# Side-chain edits in a minibinder against a DUF4406 protein

A tryptophan on one helix of the target, a DUF4406 domain-containing protein from Eubacteriales, was the most distinctive residue of the site addressed by this 69-residue minibinder. All structures and binding effects described here came from prediction, not from measurement.

Target sequence: MNKLIYVCSPYRGDIETNAKNAREYCRRIVAEGNIPIAPHLLFPQFMDDNIDAERERAMEMNLEIMRHSDEVRVFGGQISIGMWQEMKAAKELGVPVVQEGNK

Starting binder sequence: QSKPLSPAQAKALRDAQQSLLYALADSNKTEDEVKDEARKLLKIAKEVYKETGNETVKEWIDHLEKYLN

Predicted complex (target, then binder):
């Protein structure tokens, strides 16, 4: 009930499909009565992932959001390197990691 | 030149990545246990990269080696 859920899911690659999937994951979190935070749906709106300094800053901002989250929830069948880096950070920060399930 | 991953190579990588994910998500796993899963993935990734030249697999190798060393 009103837990802040950090959405960990693919972004790079097929960005259009990955963003569409991430929005679906957010809708599921809303439907369960919780609050999704998906920085990879937000920061690319005004930050350029192709500029190294902006990518590094976005990653720092992601971790700060994660620190304040109740849970990191992992979506998608195949993990990316970015997702792995976020999951390592979550474990270090002591934020629970929950894999969104199969069935 | 790189080759596409075979279905078997893709499955082996996905399974190893998933095992690493489970270890990271398990609050009872130690850092050494997580590193054991990372080593298993690294071995598979190196074998696949040797056969395919796949750049995404190479990126995994680079990050895994940095994590383990």
């Amino acid at each position: 009930m009103n837990k802040l859920i950090y959405v960990c899911s693919p972004y790079r690659g097929d960005i259009e499909t990955n963003a569409k999937n991430a929005r679906e994951y957010c809708r599921r979190i809303v439907a369960e009565g919780n609050i999704p935070i998906a920085p990879h749906l937000l920061f690319p709106q005004f930050m350029d992932d192709n500029i190294d300094a902006e990518r590094e800053r976005a990653m720092e901002m992601n971790l700060e959001i994660m620190r304040h989250s109740d849970e990191v929830r992992v979506f998608g069948g195949q993990i990316s390197i970015g997702m792995w880096q976020e999951m390592k950070a979550a474990k270090e920060l002591g934020v629970p990691v929950v894999q969104e399930g199969n069935k | 030149q790189s080759k596409p991953l075979s279905p078997a190579q893709a499955k082996a990588l996905r399974d190893a990545q998933q095992s690493l994910l489970y270890a990271l998500a398990d609050s009872n796993k130690t850092e050494d246990e997580v590193k054991d899963e990372a080593r298993k993935l690294l071995k598979i990734a190196k074998e696949v990269y040797k056969e395919t030249g796949n750049e995404t697999v190479k990126e995994w190798i680079d990050h895994l080696e940095k994590y383990l060393n």

That tryptophan, Trp84, shared its helix with Ile81, Met87, Lys88 and Lys91. The target's loop from Gly76 to Ser80 and its strand residues Val97 and Gln99 lay alongside. Binder helix 1 ran across the loop, Met87 and the strand, while helix 3 covered Ile81 and Trp84. Each mutant was made from, and compared with, the best design so far, called the template.

## 1. Lysine in place of Leu21

Leu21, on binder helix 1, packed against the target's Ile79, Met87 and Gln99. In silico, lysine here raised affinity, and the mutant became the template. Lys21 kept those contacts and added a hydrogen bond to the backbone of target Gly76. Its hydrocarbon stem probably stood in for leucine while its amino group reached the loop.

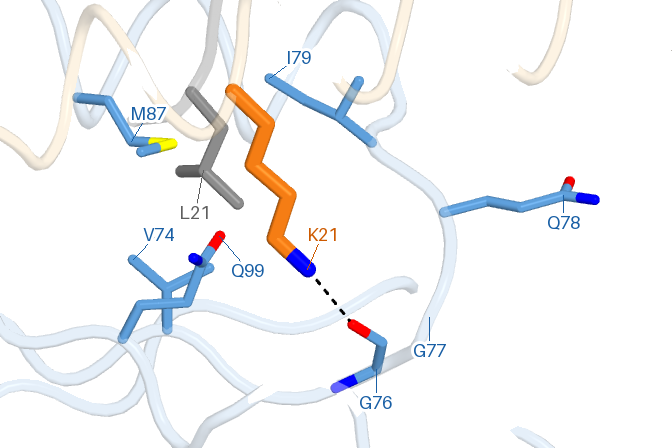
Lysine (orange) in place of Leu21 (gray), with target residues including Gly76, Ile79, Met87 and Gln99 in blue. In every panel, a dashed line is a polar contact in that particular model; only those that persist from model to model count as bonds in the text.

## 2. Leucine in place of Trp60 and of Tyr67

On helix 3, Trp60 touched the target's Ile79, Ser80, Ile81 and Trp84, and Tyr67 touched Trp84 and Lys88. The predicted consequence of two leucines was a large loss in binding, with no reliable placement on the target. Leucine probably could not cover as much surface as the aromatic rings, although the pairing obscured each edit's share.

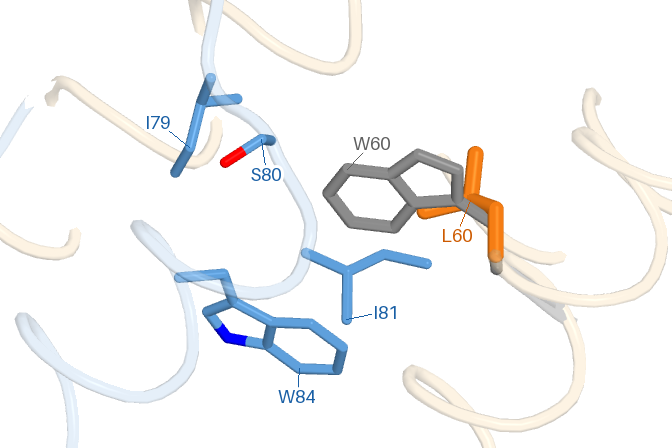
Leucine in place of Trp60, overlaid on the template's pose, with target Ile79, Ser80, Ile81 and Trp84.

## 3. Phenylalanine in place of Tyr22

Tyr22, on helix 1, rested against target Gln99. When phenylalanine was introduced, modelled binding held roughly steady, and the template was retained. The new ring met Gln99 too, suggesting that the hydroxyl contributed little.

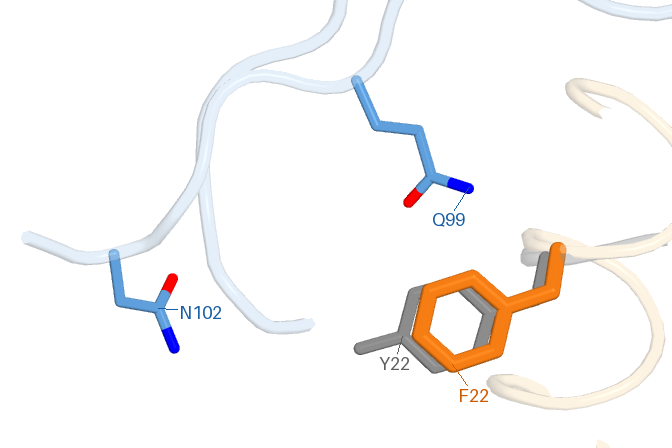
Phenylalanine in place of Tyr22, with target Gln99 and Asn102.

## 4. Valine in place of Leu24

In the template, Leu24 of helix 1 lay against the target's Trp84, Met87 and Lys88. Valine weakened predicted affinity and was not kept. It retained Met87 and gained packing and a backbone hydrogen bond with Lys91, but lost Trp84 and Lys88. The shorter side chain apparently could not span the same stretch of helix.

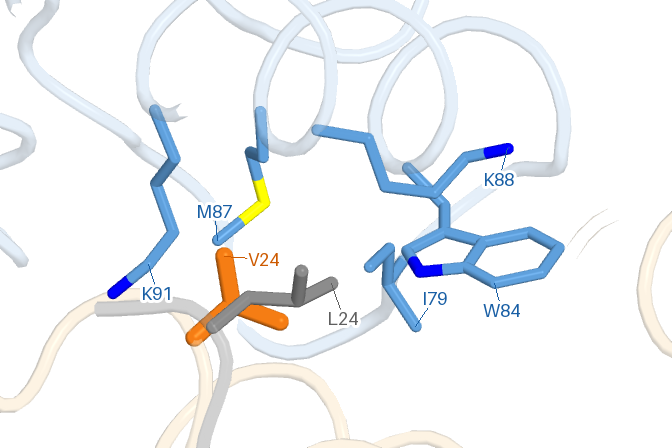
Valine in place of Leu24, with target Trp84, Met87, Lys88 and Lys91.

## 5. Glutamine in place of Tyr67

The ring of Tyr67 packed against target Trp84 and Lys88. With glutamine there, the mutant came out behind the template in the calculations. Gln67 still touched Trp84 and hydrogen-bonded to Lys88, but the wider interface shifted. Binder Leu24 gained a backbone hydrogen bond to Lys91 and His63 reached Gln85, while binder Lys21, Leu24 and Glu59 lost their packing against Met87, Lys88 and Ile81, respectively. The new bonds seemingly did not make up for the missing ring.

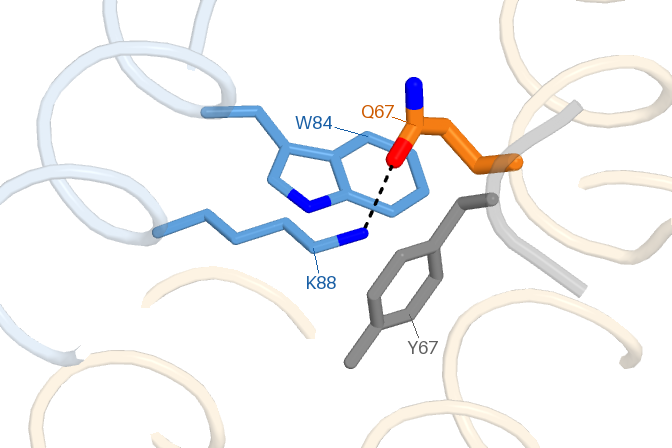
Glutamine in place of Tyr67, with target Trp84 and Lys88.

## 6. Valine in place of Leu64

Leu64, on helix 3, contacted only target Trp84. Valine appeared detrimental to computed binding and was dropped. It still touched Trp84, so the contacts did not explain the loss. A looser fit or valine's lower helix propensity may have contributed.

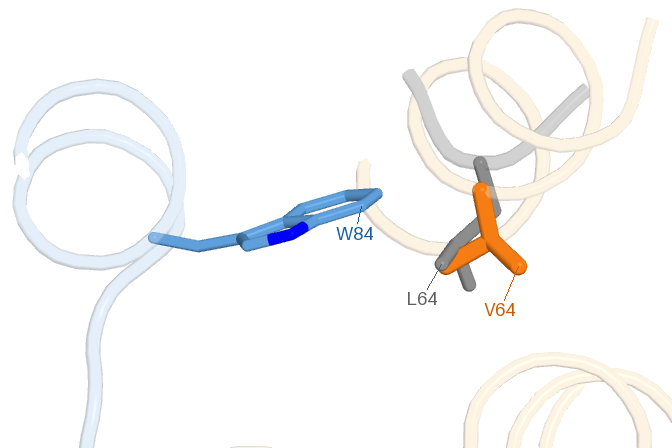
Valine in place of Leu64, with target Trp84.

## 7. Methionine in place of Trp60

Trp60 bridged the target's loop, at Ile79 and Ser80, and its helix, at Ile81 and Trp84. In silico, methionine sharply lowered affinity. No dependable bound arrangement emerged, which suggested that a flexible hydrophobic chain could not replace the broad, rigid indole.

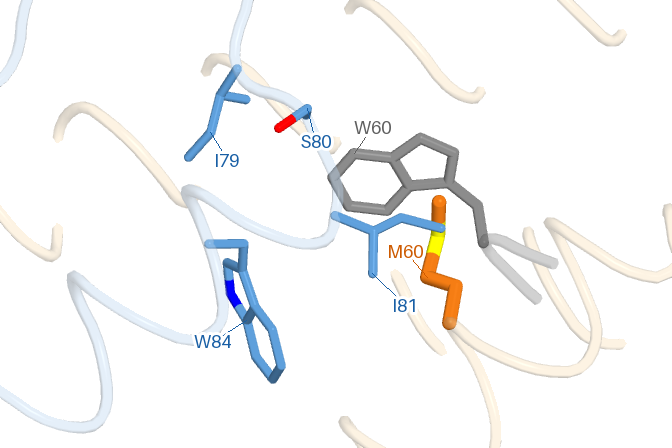
Methionine in place of Trp60, with target Ile79, Ser80, Ile81 and Trp84.

## 8. Isoleucine in place of Tyr67

This mutant exchanged the ring lying against target Trp84 and Lys88 for isoleucine. The predicted effect on complex formation was a large loss, and the binder's position became uncertain. Isoleucine is short, branched near the backbone and without a polar tip, so it may have lacked the reach that both tyrosine and glutamine had toward Lys88.

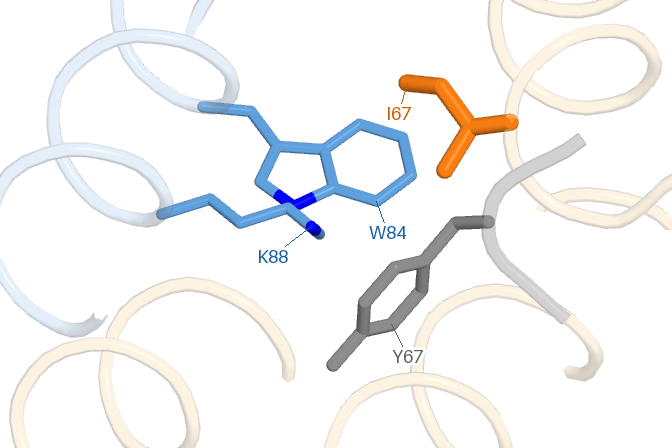
Isoleucine in place of Tyr67, with target Trp84 and Lys88.

## 9. Glutamine in place of Lys21 and leucine in place of Ala23

Lys21 bonded to the backbone of target Gly76 and packed against Ile79, Met87 and Gln99, whereas Ala23, also on helix 1, only grazed Lys91. When both edits were introduced, modelled binding declined, and the template stood. Gln21 kept the packing but traded the Gly76 hydrogen bond for one to Gln99, and Leu23 remained marginal. Losing the link to the loop was a plausible cause, though neither edit was tested alone.

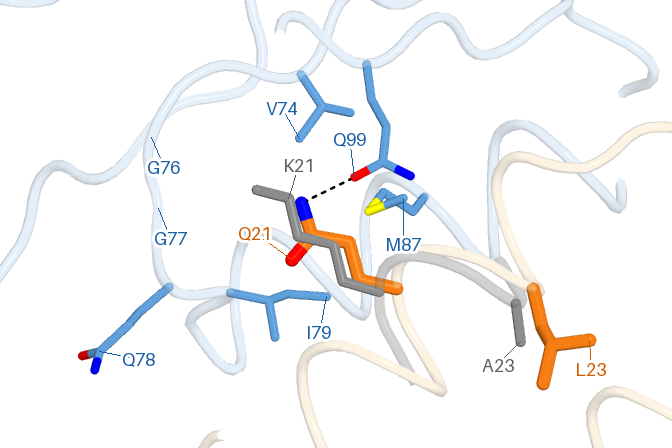
Glutamine in place of Lys21 and leucine in place of Ala23, with target residues including Gly76, Ile79, Met87 and Gln99.

## 10. Valine in place of Leu24 and phenylalanine in place of Tyr67

Leu24 and Tyr67 both contacted target Trp84 and Lys88, and Leu24 also met Met87. The pair of edits greatly weakened predicted affinity and left no trustworthy pose. Valine alone had cost less, so removing the tyrosine hydroxyl probably added to the damage, perhaps because both edits disturbed the same patch.

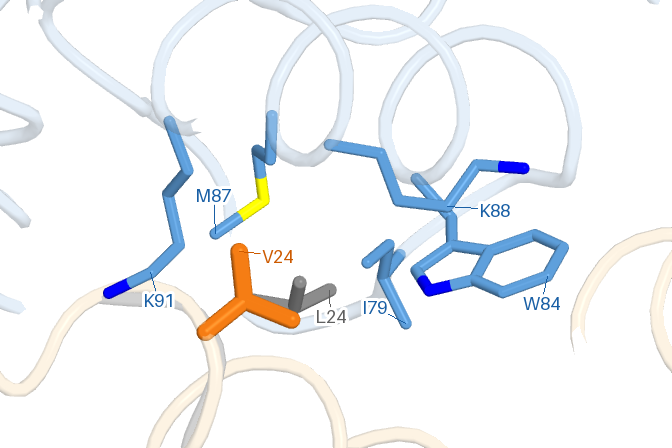
Valine in place of Leu24, with target Trp84, Met87, Lys88 and Lys91.

## 11. Phenylalanine in place of Lys21

Lys21 combined packing against target Ile79, Met87 and Gln99 with its bond to Gly76. The phenylalanine mutant was computed to fall behind the template. The ring kept the packing and reached target Val74, but could not make the hydrogen bond. Binder Gln18 gained a bond to Gln99, while Gln17, Tyr22 and Leu24 lost touch with Ile79, Gln99 and Trp84, respectively. Added bulk seemed a poor exchange for an amino group at the loop.

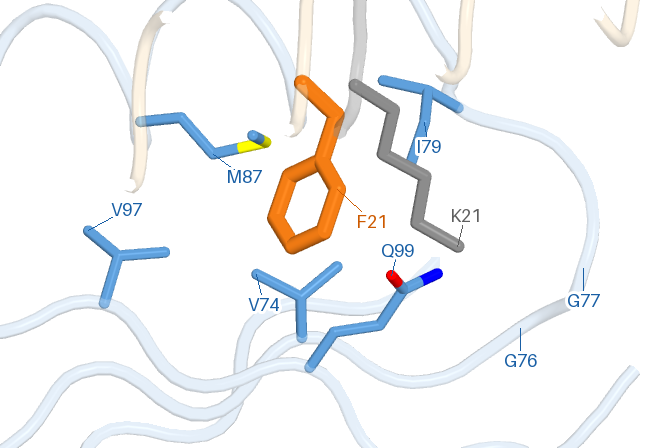
Phenylalanine in place of Lys21, with target residues including Val74, Gly76, Ile79, Met87 and Gln99.

## 12. Glutamate in place of Leu24

Leu24 sat among the target's Trp84, Met87 and Lys88. Glutamate appeared severely detrimental to predicted binding, and the complex could not be modelled with confidence. Despite the nearby target lysines, a carboxylate was probably too costly to bury against tryptophan and methionine.

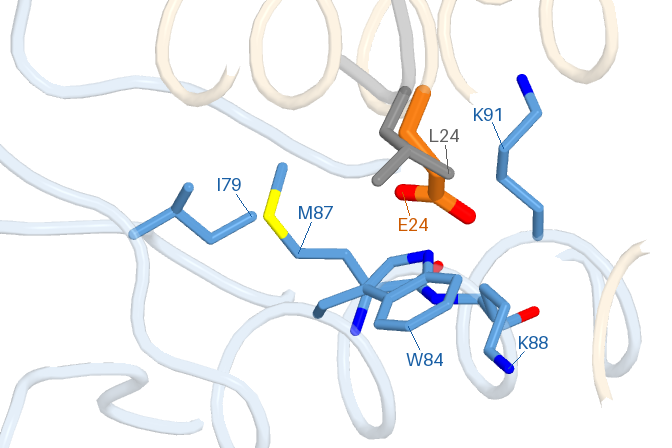
Glutamate in place of Leu24, overlaid on the template's pose, with target Trp84, Met87, Lys88 and Lys91.

## 13. Tryptophan in place of His63

His63, on helix 3, packed against target Ile81 and Trp84. In silico, tryptophan lowered affinity and was not adopted. It kept both contacts and added Gln85, so the contacts offered no clear reason for the decline.

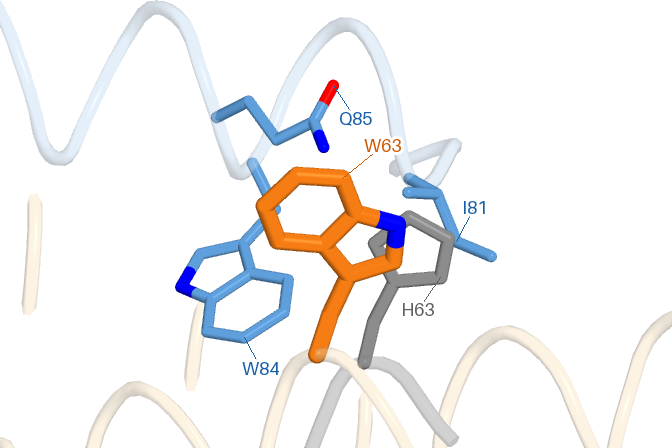
Tryptophan in place of His63, with target Ile81, Trp84 and Gln85.

## 14. Lysine in place of Arg14 and methionine in place of Trp60

Arg14, on helix 1, had touched target Gln78 in the starting complex, and Trp60 covered Ile79, Ser80, Ile81 and Trp84. The modelled consequence was a large loss in binding, without a credible pose. Methionine at position 60 had done the same alone, so little could be concluded about Lys14.

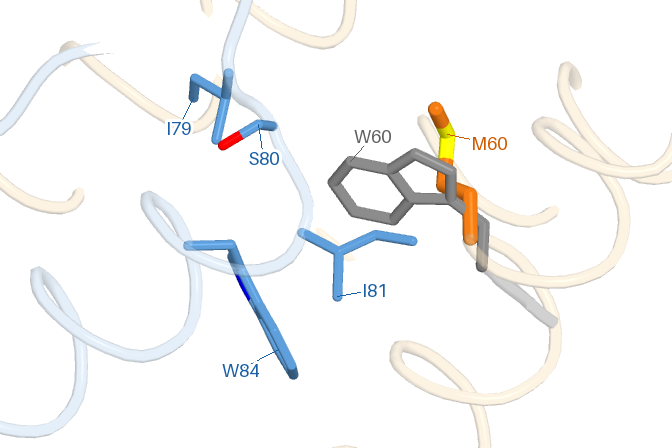
Methionine in place of Trp60, with target Ile79, Ser80, Ile81 and Trp84.

## 15. Glycine in place of Gln1 and glutamate in place of Tyr22

Gln1, at the binder's N-terminus, had no stable target contact, while Tyr22 leaned on target Gln99. With both edits introduced, predicted binding improved, and this mutant became the template. Gly1 also made no stable contact and Glu22 only brushed Gln99, but binder Lys21 gained a second backbone hydrogen bond, to target Gly77. Replacing the neighboring ring may have let the lysine settle against the loop, although the two edits were not separated.

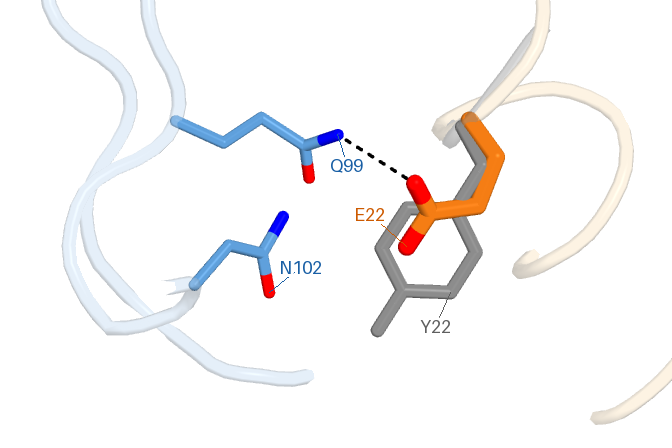
Glutamate in place of Tyr22, with target Gln99 and Asn102.

## 16. Glutamine in place of Arg14

Arg14 packed against Gln78 in the target's loop. Glutamine left computed affinity about as it was and was not carried forward. Gln14 scarcely reached Gln78, implying that this contact mattered little.

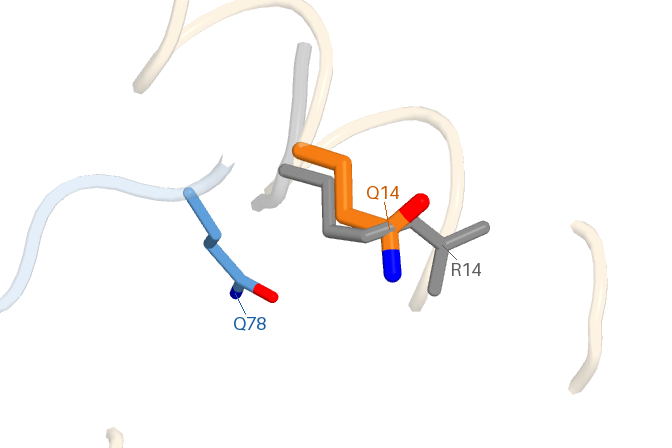
Glutamine in place of Arg14, with target Gln78.

## 17. Aspartate in place of Ala38

Ala38, on binder helix 2, made no lasting contact with the target. With aspartate, the mutant came out far ahead in the predictions and became the template. Asp38 formed a hydrogen bond to target Trp84, while binder Leu24 lost its contact with that residue. The carboxylate most likely accepted a bond from the indole NH, giving a polar partner to a ring otherwise held by packing.

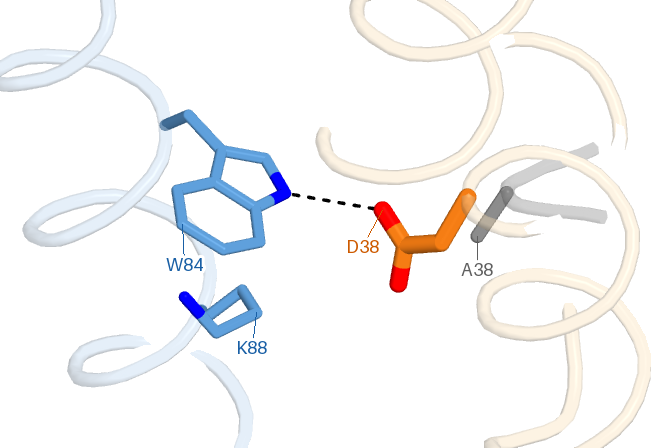
Aspartate in place of Ala38, with target Trp84 and Lys88.

## The final design and what the target favored

The best design was mutant 17, which carried Gly1, Lys21, Glu22 and Asp38. It was predicted to bind far better than the starting design, through a confidently modelled interface.

Final binder sequence: GSKPLSPAQAKALRDAQQSLKEALADSNKTEDEVKDEDRKLLKIAKEVYKETGNETVKEWIDHLEKYLN

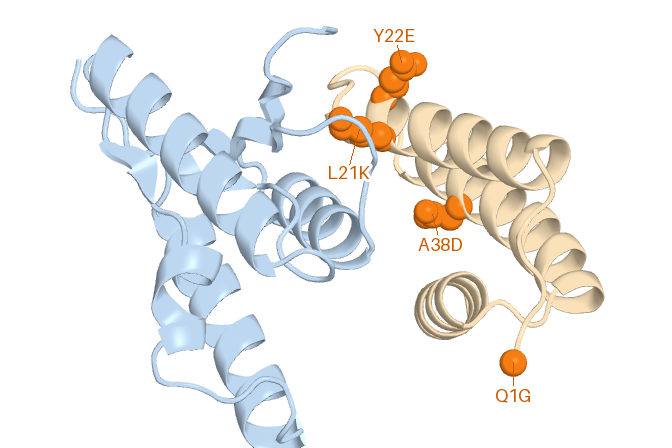
The whole final complex, with the target in pale blue, the binder in pale orange and the side chains that differ from the start as orange spheres.

The predictions favored a binder that enclosed target Trp84 and also hydrogen-bonded to it. Binder Leu20, Trp60, His63, Leu64 and Tyr67 supplied the packing, and Asp38 the acceptor. Position 60 called for a broad aromatic side chain spanning target Ile79 to Trp84, and position 67 for tyrosine's long, polar-tipped ring against Lys88. Leucine suited position 24, against target Met87 and Lys88. At position 21, lysine did best, apparently by packing with its stem while bonding to the backbone of target Gly76 and Gly77. Positions 14 and 22 were more tolerant.

The same predictions argued against non-aromatic replacements for Trp60 or Tyr67, valine at positions 24 and 64, an acid at 24, and a bulky ring at 21 or a larger one at 63. Extra contacts alone did not improve modelled binding, and the gains came with hydrogen bonds to the target's loop backbone and to Trp84 while the aromatic packing stayed intact.